# Editing a nanobody against TusB

The target is the sulfurtransferase complex subunit TusB from Oceanospirillaceae.

Target sequence: MSNETLHILSKGPGSADLFSKCLMTLNENDHLLLIEDGVYWATKGVAEALDSIPCSVSLLKADLEARGVSNTLGNVVDDNEFVNLTANYKRSISWF

Starting nanobody, numbered sequentially along the chain: EVQLVESGGGLVQAGGSLRLSCVASGIDIDDGLLAWYRQPPGNERDWVATIVGEYISYADSVKGRFTVSRDNAKNTLYLQMNSLEPEDTATYYCWDYENDIWGQGTLVTVSS

The predicted pose of the binder on its target:
Amino acid sequence: MSNETLHILSKGPGSADLFSKCLMTLNENDHLLLIEDGVYWATKGVAEALDSIPCSVSLLKADLEARGVSNTLGNVVDDNEFVNLTANYKRSISWF
Amino acid sequence: EVQLVESGGGLVQAGGSLRLSCVASGIDIDDGLLAWYRQPPGNERDWVATIVGEYISYADSVKGRFTVSRDNAKNTLYLQMNSLEPEDTATYYCWDYENDIWGQGTLVTVSS
């Protein structure tokens, strides 16, 4: 039982190929962190696509606030919690 | 002008099948996020399925019975509905995220 991979996704729903590849890589010991334009995945109508992924999802608070995204799907994390996520997983993969 | 047009609805007996089509114009069907929703009579619009790239997600109530696919040459999104139940009776809509555009809907009625 371990925190394997932190997946950091910075592109929103307009980058369908990138998102698709990221989701197909996820497993139950991973964590999906949405930053920058990636927080648009929390938008109503879009967030339902994330209901079936095998792991927890977090969204960076600063990026949600900067974009006015008020509907959140998963856990909202601040900058300190973001640092803790990166420290608590064996590896990170960034999806740009 | 971005436009989505649904078709293929109709009356079918329980246990039957239908294939719905959503023909898109003004966008490429393989770009971005598209979804199927349905609105049962007298009820709110419910999410059915979403396709984004190679990733497809379904509502629990339709898993194993409904399949989403697309034909890029025809710029068309499909919803194959099998083992239909009376509870599947609804107007079915396709939706494009980027432009926030809905089709006009196609009615599916499943008789017992």
């Amino acid at each position: 039982m371990s925190n394997e991979t932190l997946h950091i996704l910075s592109k929103g729903p307009g980058s369908a190929d990138l998102f698709s590849k990221c989701l197909m890589t996820l497993n139950e010991n991973d964590h999906l962190l949405l930053i920058e334009d990636g927080v648009y995945w929390a938008t109503k109508g879009v967030a339902e696509a994330l209901d079936s992924i095998p792991c927890s999802v977090s969204l960076l608070k600063a990026d949600l606030e900067a974009r006015g995204v008020s509907n959140t799907l998963g856990n909202v994390v601040d900058d300190n919690e973001f640092v803790n996520l990166t420290a608590n997983y064996k590896r990170s993969i960034s999806w740009f | 002008e971005v436009q989505l047009v649904e078709s293929g609805g109709g009356l079918v007996q329980a246990g039957g099948s239908l294939r719905l089509s959503c023909v898109a114009s003004g966008i490429d069907i393989d770009d971005g996020l598209l979804a199927w929703y349905r609105q049962p009579p007298g009820n709110e619009r419910d999410w059915v399925a979403t396709i984004v790239g190679e990733y497809i997600s379904y509502a629990d109530s339709v898993k194993g019975r409904f399949t989403v696919s697309r034909d890029n040459a025809k710029n068309t999104l499909y919803l194959q509905m099998n083992s239909l139940e009376p509870e599947d009776t609804a107007t079915y809509y396709c939706w494009d995220y980027e432009n926030d555009i809905w089709g006009q809907g196609t009615l599916v009625t499943v008789s017992s």

All structures and binding outcomes here are computed, not measured.

## Round 1

The edits p.Val52Ser + p.Tyr55Val give a poorer predicted binder and are dropped. In the nanobody's CDR2, Val52 rests against target Ala16, Phe19 and Trp41, while Tyr55 lies on target Ser20, Leu23 and Ala49 and hydrogen-bonds to target Ser52 and the Ala49 backbone. The variant cannot be placed reliably, perhaps because both replacements remove nonpolar surface.

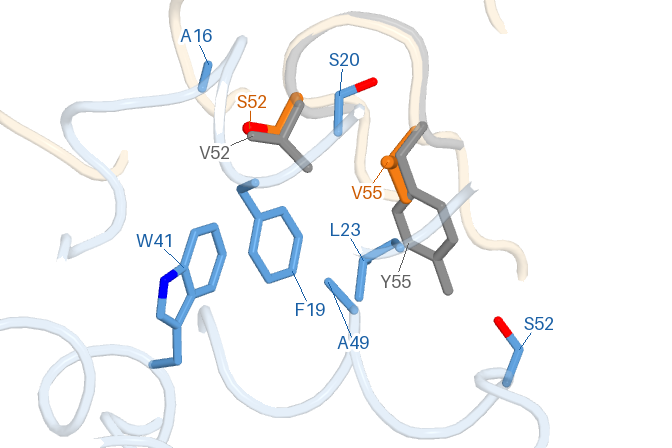
Edits p.Val52Ser + p.Tyr55Val laid onto the earlier pose near target Phe19, Leu23 and Trp41, with old side chains gray, new ones orange and target residues blue. The close-ups each come from a single predicted structure, whose polar contacts are dashed; the discussion ignores those that don't recur across predictions.

## Round 2

With p.Gly32Met + p.Gly53Leu + p.Ser57Ile, the modelled interaction gets weaker. Gly32 in CDR1 and Gly53 in CDR2 both graze target Ala16, and Ser57 sits against target Ala49. Larger side chains may crowd these spots, but the new pose is too uncertain to tell. None is kept.

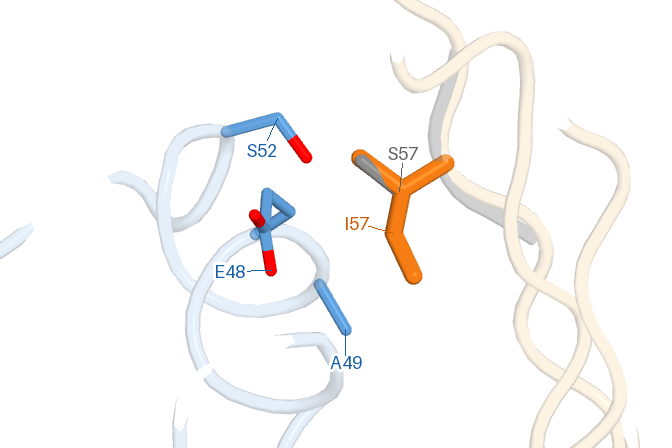
Edit p.Ser57Ile laid onto the earlier pose beside target Glu48, Ala49 and Ser52.

## Round 3

On its own, p.Gly32Ser is predicted to be tolerated, with no real gain. Glycine brushes target Pro13 and Ala16, serine brushes only Ala16, and binder Tyr55 stops leaning on target Ala49. A small polar group seems to fit here without finding useful work, so glycine stays.

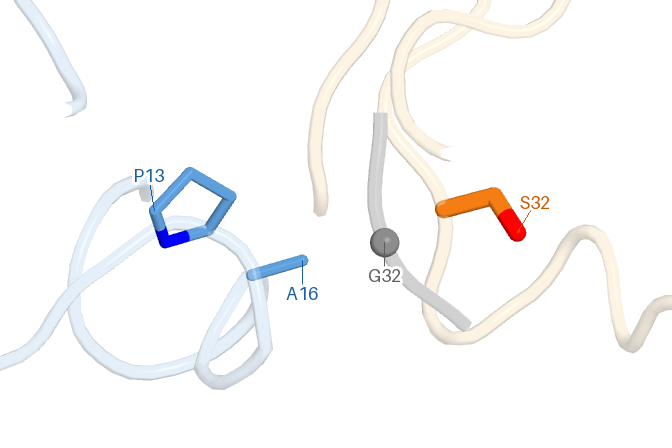
Edit p.Gly32Ser with target Pro13 and Ala16.

## Round 4

The combination p.Asp31Glu + p.Leu33Val + p.Val52Ile is predicted to bind better and becomes the best design so far. In CDR1, Glu31 just reaches target Ala16, and Val33 keeps leucine's contact with target Trp41. Ile52 meets the same target Ala16, Phe19 and Trp41 as valine, and its extra carbon may fill that greasy patch more fully.

In CDR3, Tyr97 gains hydrogen bonds to target Thr43 and the Tyr40 backbone, while binder Tyr55 loses its packing against target Ala49. No single edit can take the credit.

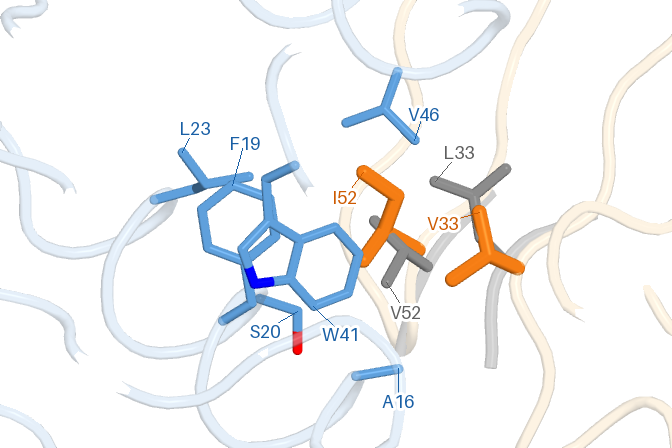
Edits p.Val52Ile + p.Leu33Val with target Ala16, Phe19, Trp41 and Val46.

## Round 5

Together, p.Tyr55Asn + p.Ser57Asp + p.Tyr97Trp are predicted to be very damaging and are set aside. Tyr55 had covered target Ser20, Leu23 and Met24, Ser57 had hydrogen-bonded to target Ser52, and Tyr97 had rested on target Pro13 and Val46. No dependable pose emerges. A short amide and an acid may suit this largely nonpolar face badly, but the three effects cannot be separated.

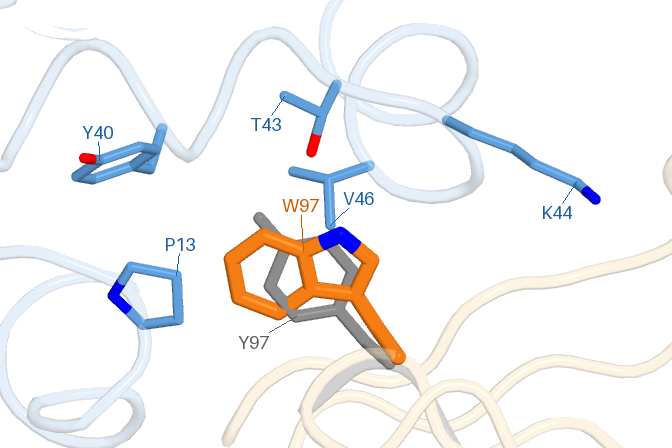
Edit p.Tyr97Trp laid onto the earlier pose among target Pro13, Tyr40, Thr43 and Val46.

## Round 6

Predicted binding is about unchanged by p.Asp30Leu + p.Gly53Thr, so neither is adopted. Leu30 loses aspartate's faint contact with target Asp17. Thr53 goes beyond glycine's light touch, settling against target Ala16 and Asp17 and hydrogen-bonding to target Ser20. The backbone of binder residues 52, 54 and 55 also bonds to that serine. The contacts do not explain why these additions bring no benefit.

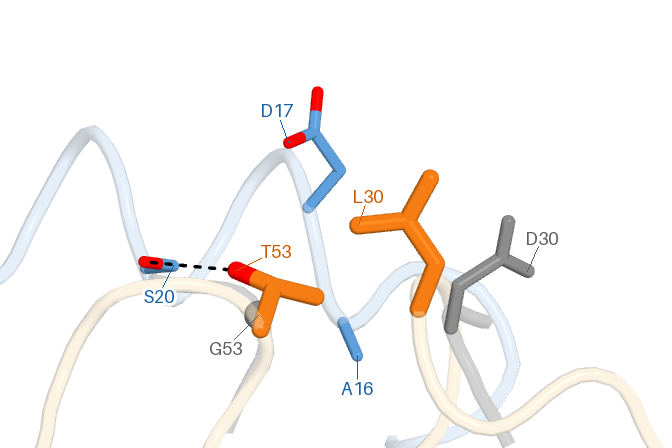
Edits p.Gly53Thr + p.Asp30Leu with target Ala16, Asp17 and Ser20.

## Round 7

The pair p.Tyr55Ile + p.Ser57Val makes a much poorer predicted binder, with no trustworthy pose, and is discarded. Isoleucine lacks the broad ring that lay across target Ser20, Leu23 and Met24, and valine cannot form serine's hydrogen bond to target Ser52. Being hydrophobic is apparently not enough for this pair of positions.

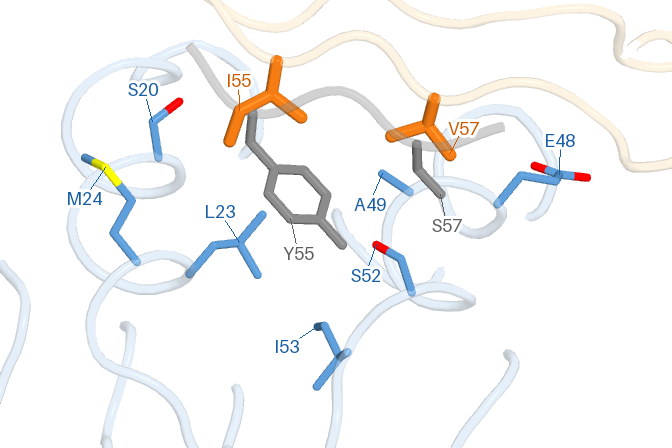
Edits p.Tyr55Ile + p.Ser57Val with target Leu23, Met24, Ala49 and Ser52.

## Round 8

With p.Tyr97Trp alone, the modelled interaction gets much stronger, making this the best design so far. Tryptophan keeps tyrosine's contacts with target Pro13 and Val46 and a hydrogen bond to target Thr43. It trades the bond to the target's Tyr40 backbone for packing against that residue. The larger indole probably fills the site better while still offering a hydrogen-bond donor.

Other binder residues adjust: Val33 shifts from target Trp41 to Pro13, Ile52 leaves target Phe19, and Tyr55 exchanges target Ser20 for Phe19 and Ala49. The loss in round 5 now points to the CDR2 edits.

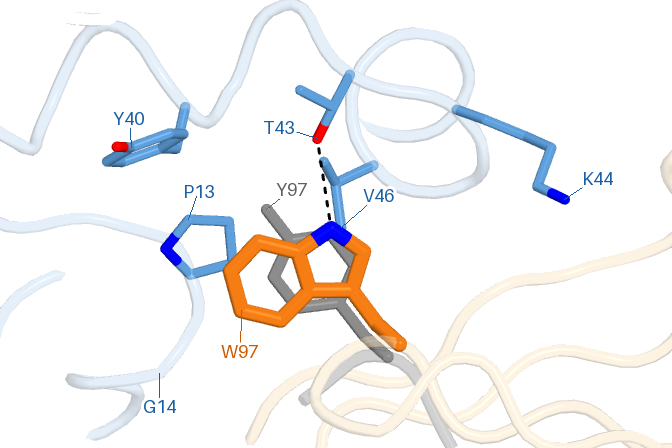
Edit p.Tyr97Trp with target Pro13, Tyr40, Thr43 and Val46.

## Round 9

The variant p.Tyr55Ser + p.Trp97Tyr is predicted to bind far worse and is not kept. Position 97 gives back the previous round's gain, and Ser55 is too short to replace a ring spanning target Phe19, Leu23 and Ala49. The binder's placement becomes uncertain. Since earlier designs held a pose with Tyr97, losing Tyr55 likely adds to the harm.

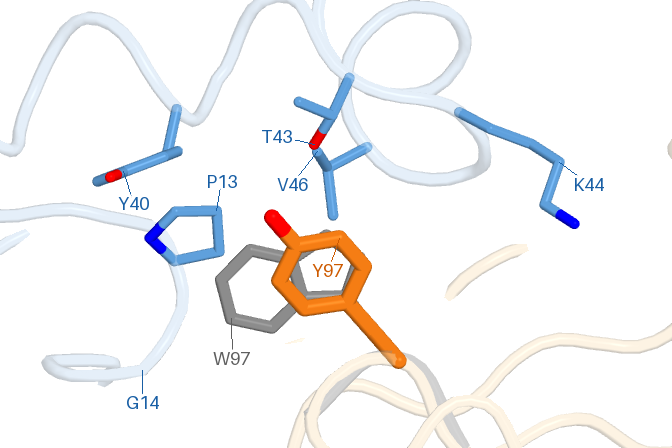
Edit p.Trp97Tyr laid onto the earlier pose near target Pro13, Tyr40, Thr43 and Val46.

## Round 10

Combining p.Val33Ala + p.Tyr55Trp + p.Trp97Arg weakens the modelled interaction sharply, and all are dropped. Ala33 offers less surface to target Pro13, and Trp55 lacks the hydroxyl available for bonding to target Ser52. Arg97 brings a flexible, charged chain where an indole met target Pro13, Tyr40 and Val46. Arginine is a plausible culprit, though there is no reliable pose to check.

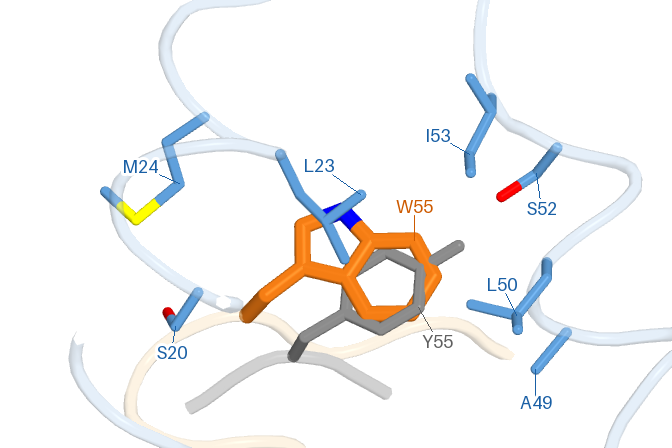
Edit p.Tyr55Trp with target Leu23, Met24, Ala49 and Ser52.

## Round 11

The set p.Glu31Gly + p.Val33Ala + p.Trp97Phe is a far poorer predicted binder and goes no further. Gly31 skims target Ala16 and Asp17, and Ala33 meets target Trp41 instead of Pro13. Phe97 touches target Trp41, Gly45 and Val46, but loses Pro13, Tyr40 and the hydrogen bond to Thr43.

Binder Glu98 gains contact with target Gly14, while binder Trp95 and Asp100 both let go of target Lys44, breaking the aspartate's salt bridge. A smaller ring with no donor may unsettle CDR3, although the CDR1 edits could contribute.

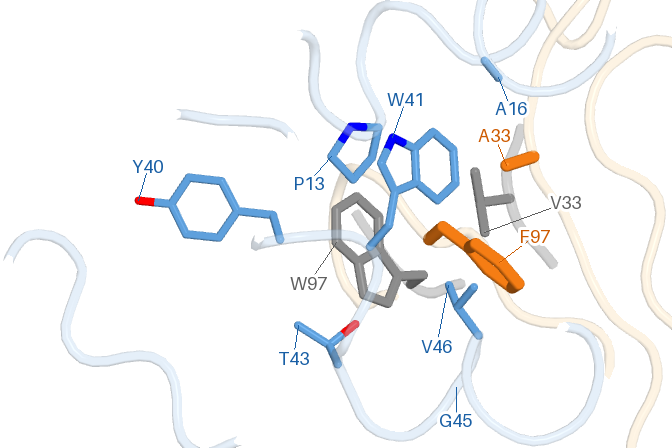
Edits p.Trp97Phe + p.Val33Ala with target Pro13, Tyr40, Trp41, Thr43 and Val46.

## Round 12

The edits p.Thr50Ser + p.Ile52Leu + p.Glu54Asp are predicted to be highly damaging and are rejected. Thr50 had hydrogen-bonded to the target's Gly45 backbone and touched target Ala49, Ile52 had sat against target Ala16 and Trp41, and Glu54 had skirted target Ser20. Each swap is conservative, yet no clear pose remains. Removing the beta-branched side chains at 50 and 52 may spoil a close fit.

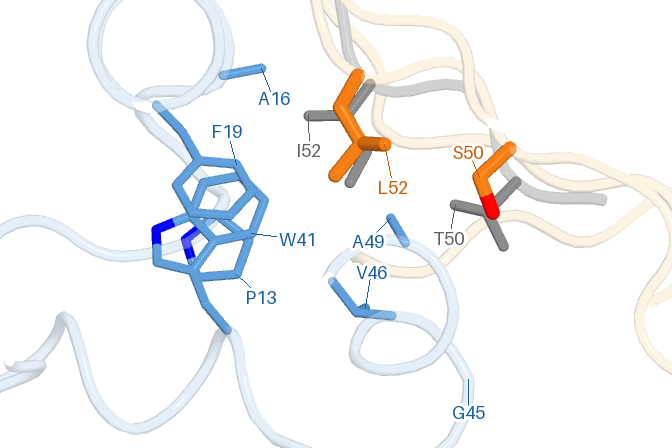
Edits p.Ile52Leu + p.Thr50Ser with target Ala16, Trp41, Gly45 and Ala49.

## Round 13

Predicted binding falls steeply with p.Ile52Met + p.Tyr55His + p.Ser57His, so none carries forward. Methionine is floppier than the isoleucine beside target Trp41, and histidine is smaller and more polar than the tyrosine on target Phe19 and Leu23. His57 adds bulk where serine hugged target Ala49 and bonded to its backbone. With the pose unresolved, any of these could be responsible.

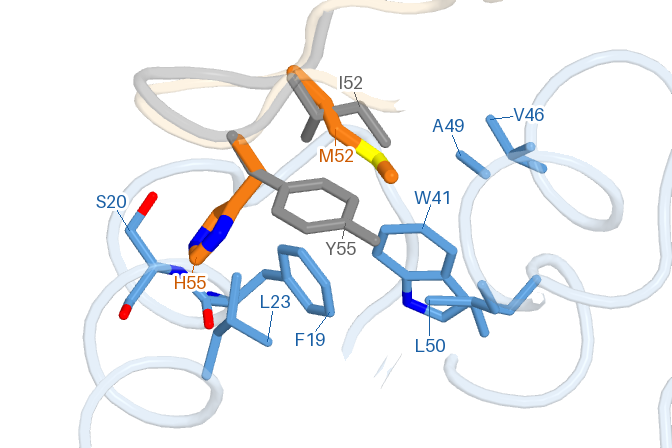
Edits p.Tyr55His + p.Ile52Met laid onto the earlier pose near target Phe19, Leu23 and Trp41.

## Round 14

The pair p.Gly53Ala + p.Asn99Tyr is predicted to be advantageous and gives the best design so far. Ala53 turns glycine's glancing contact with target Ala16 into real packing. Position 99, in CDR3, has no lasting contact with the target before or after.

Binder Val33 returns from target Pro13 to Trp41, and Ile52 exchanges target Trp41 for Phe19 and Val46 as Tyr55 leaves Phe19. The new methyl is the more visible explanation, but an indirect effect of Tyr99 remains possible.

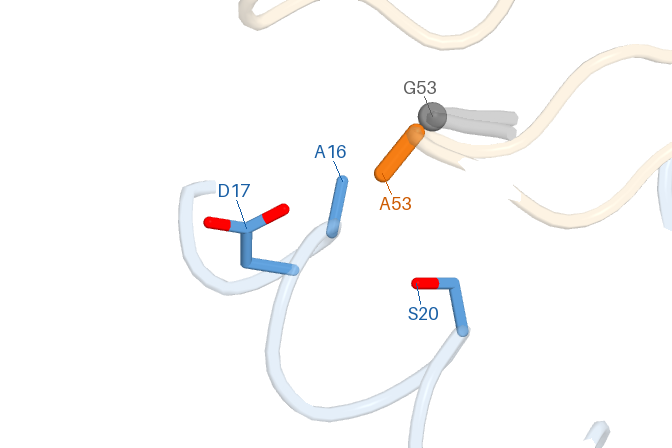
Edit p.Gly53Ala with target Ala16, Asp17 and Ser20.

## Round 15

With p.Ile52Val + p.Trp95Tyr, the design is predicted to bind much worse, and both are discarded. Ile52 had nestled among target Ala16, Phe19 and Val46, and Trp95 in CDR3 had lain over target Lys44 and Gly45. Both side chains shrink, and the complex can no longer be modelled with confidence. The starting design held a pose with Val52, which casts some suspicion on Tyr95.

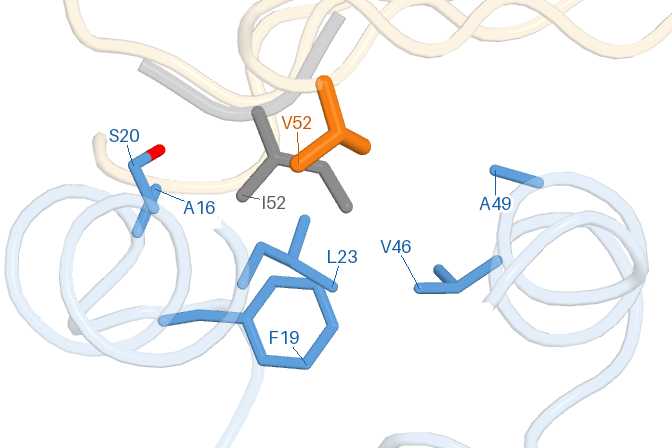
Edit p.Ile52Val with target Ala16, Phe19 and Val46.

## Round 16

The modelled interaction gets far weaker with p.Ile52Leu + p.Tyr55Gln + p.Ser57Phe, and the set is dropped. Leucine changes the shape facing target Phe19 and Val46, and glutamine removes the ring from target Leu23 and Met24. Phenylalanine replaces a small hydrogen-bonding partner of target Ser52. Poor fit is a reasonable guess, as no convincing pose is found.

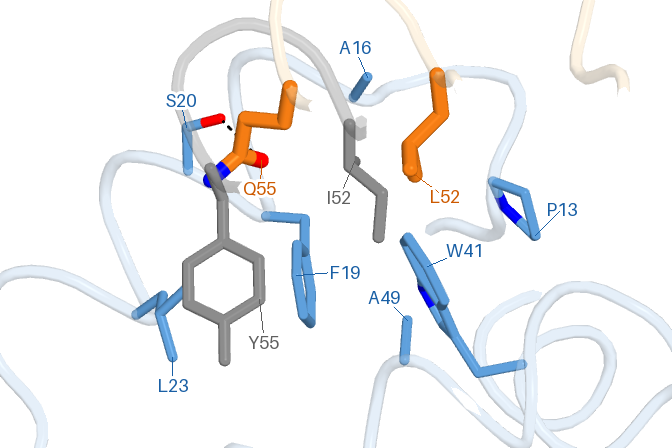
Edits p.Ile52Leu + p.Tyr55Gln with target Ala16, Phe19, Ser20 and Leu23.

## Round 17

The trio p.Ile52Tyr + p.Tyr55Phe + p.Ser57Tyr yields a much poorer predicted binder and is left behind. Phe55 preserves a ring for target Leu23 and Met24, but new rings at 52 and 57 may overfill the spaces beside target Phe19 and Ala49. The pose is uncertain, so this says little about whether position 55 needs its hydroxyl.

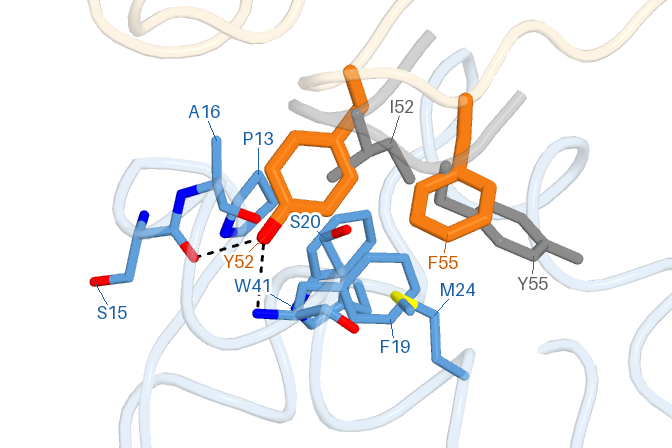
Edits p.Ile52Tyr + p.Tyr55Phe with target Ala16, Phe19, Ser20 and Met24.

## Round 18

The variant p.Glu31Asp + p.Tyr55Trp is predicted to bind worse and is not adopted. Trp55 keeps tyrosine's contacts with target Ser20, Leu23 and Met24 and adds target Ala49 and Ile53. Meanwhile Asp31 sits near the like charge of target Asp17, whereas glutamate only brushed target Ala16. Repulsion may outweigh the extra packing, or tryptophan may simply fit less well.

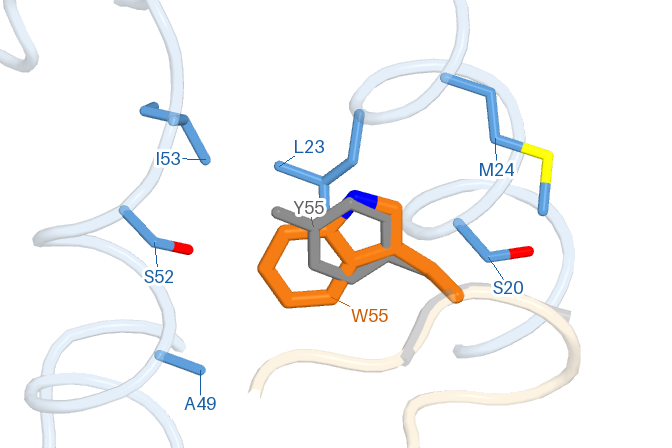
Edit p.Tyr55Trp with target Leu23, Met24, Ala49 and Ile53.

## The final design

The best design overall comes from round 14 and carries p.Asp31Glu + p.Leu33Val + p.Val52Ile + p.Gly53Ala + p.Tyr97Trp + p.Asn99Tyr. It is predicted to bind far better than the starting nanobody, and its interface is modelled with confidence.

Final sequence: EVQLVESGGGLVQAGGSLRLSCVASGIDIDEGVLAWYRQPPGNERDWVATIIAEYISYADSVKGRFTVSRDNAKNTLYLQMNSLEPEDTATYYCWDWEYDIWGQGTLVTVSS

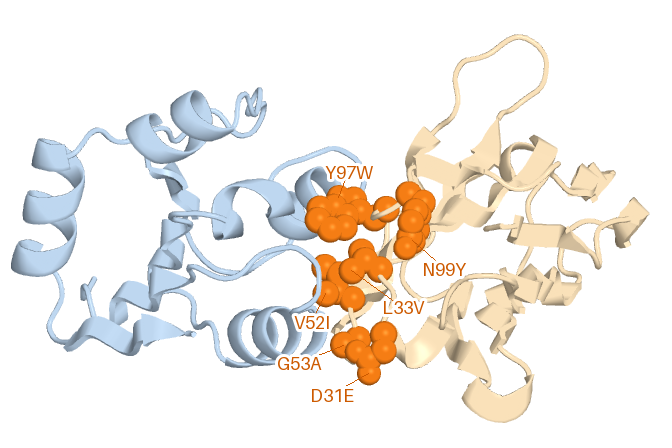
The whole final complex, with the target pale blue, the binder pale orange and side chains that differ from the start as orange spheres.

## What TusB wants from a binder

The predictions most clearly favor tryptophan at binder position 97, the only gain traced to a single edit. It fits among target Pro13, Tyr40, Trp41 and Val46 and hydrogen-bonds to target Thr43 and the Lys44 backbone. Nearby, binder Trp95 covers target Lys44 and Gly45, and binder Asp100 forms a salt bridge with that lysine.

Elsewhere the models favor compact nonpolar side chains on the binder: Val33 against target Trp41, Ile52 against target Ala16, Phe19 and Val46, and Ala53 against target Ala16. Binder Tyr55 supplies a ring across target Ser20, Leu23 and Met24. Small hydroxyl-bearing Thr50 and Ser57 flank target Ala49 and bond to the target's Gly45 backbone and Ser52 respectively, while framework Trp47 rests on target Glu48 and Ala49.

The predictions argue against shrinking the tryptophans at binder positions 95 and 97, replacing Tyr55, adding bulk at 52 or 57, and placing an acid close to target Asp17. Apart from the preference for tryptophan over tyrosine at 97, these warnings come from combined edits and are less certain for any one position.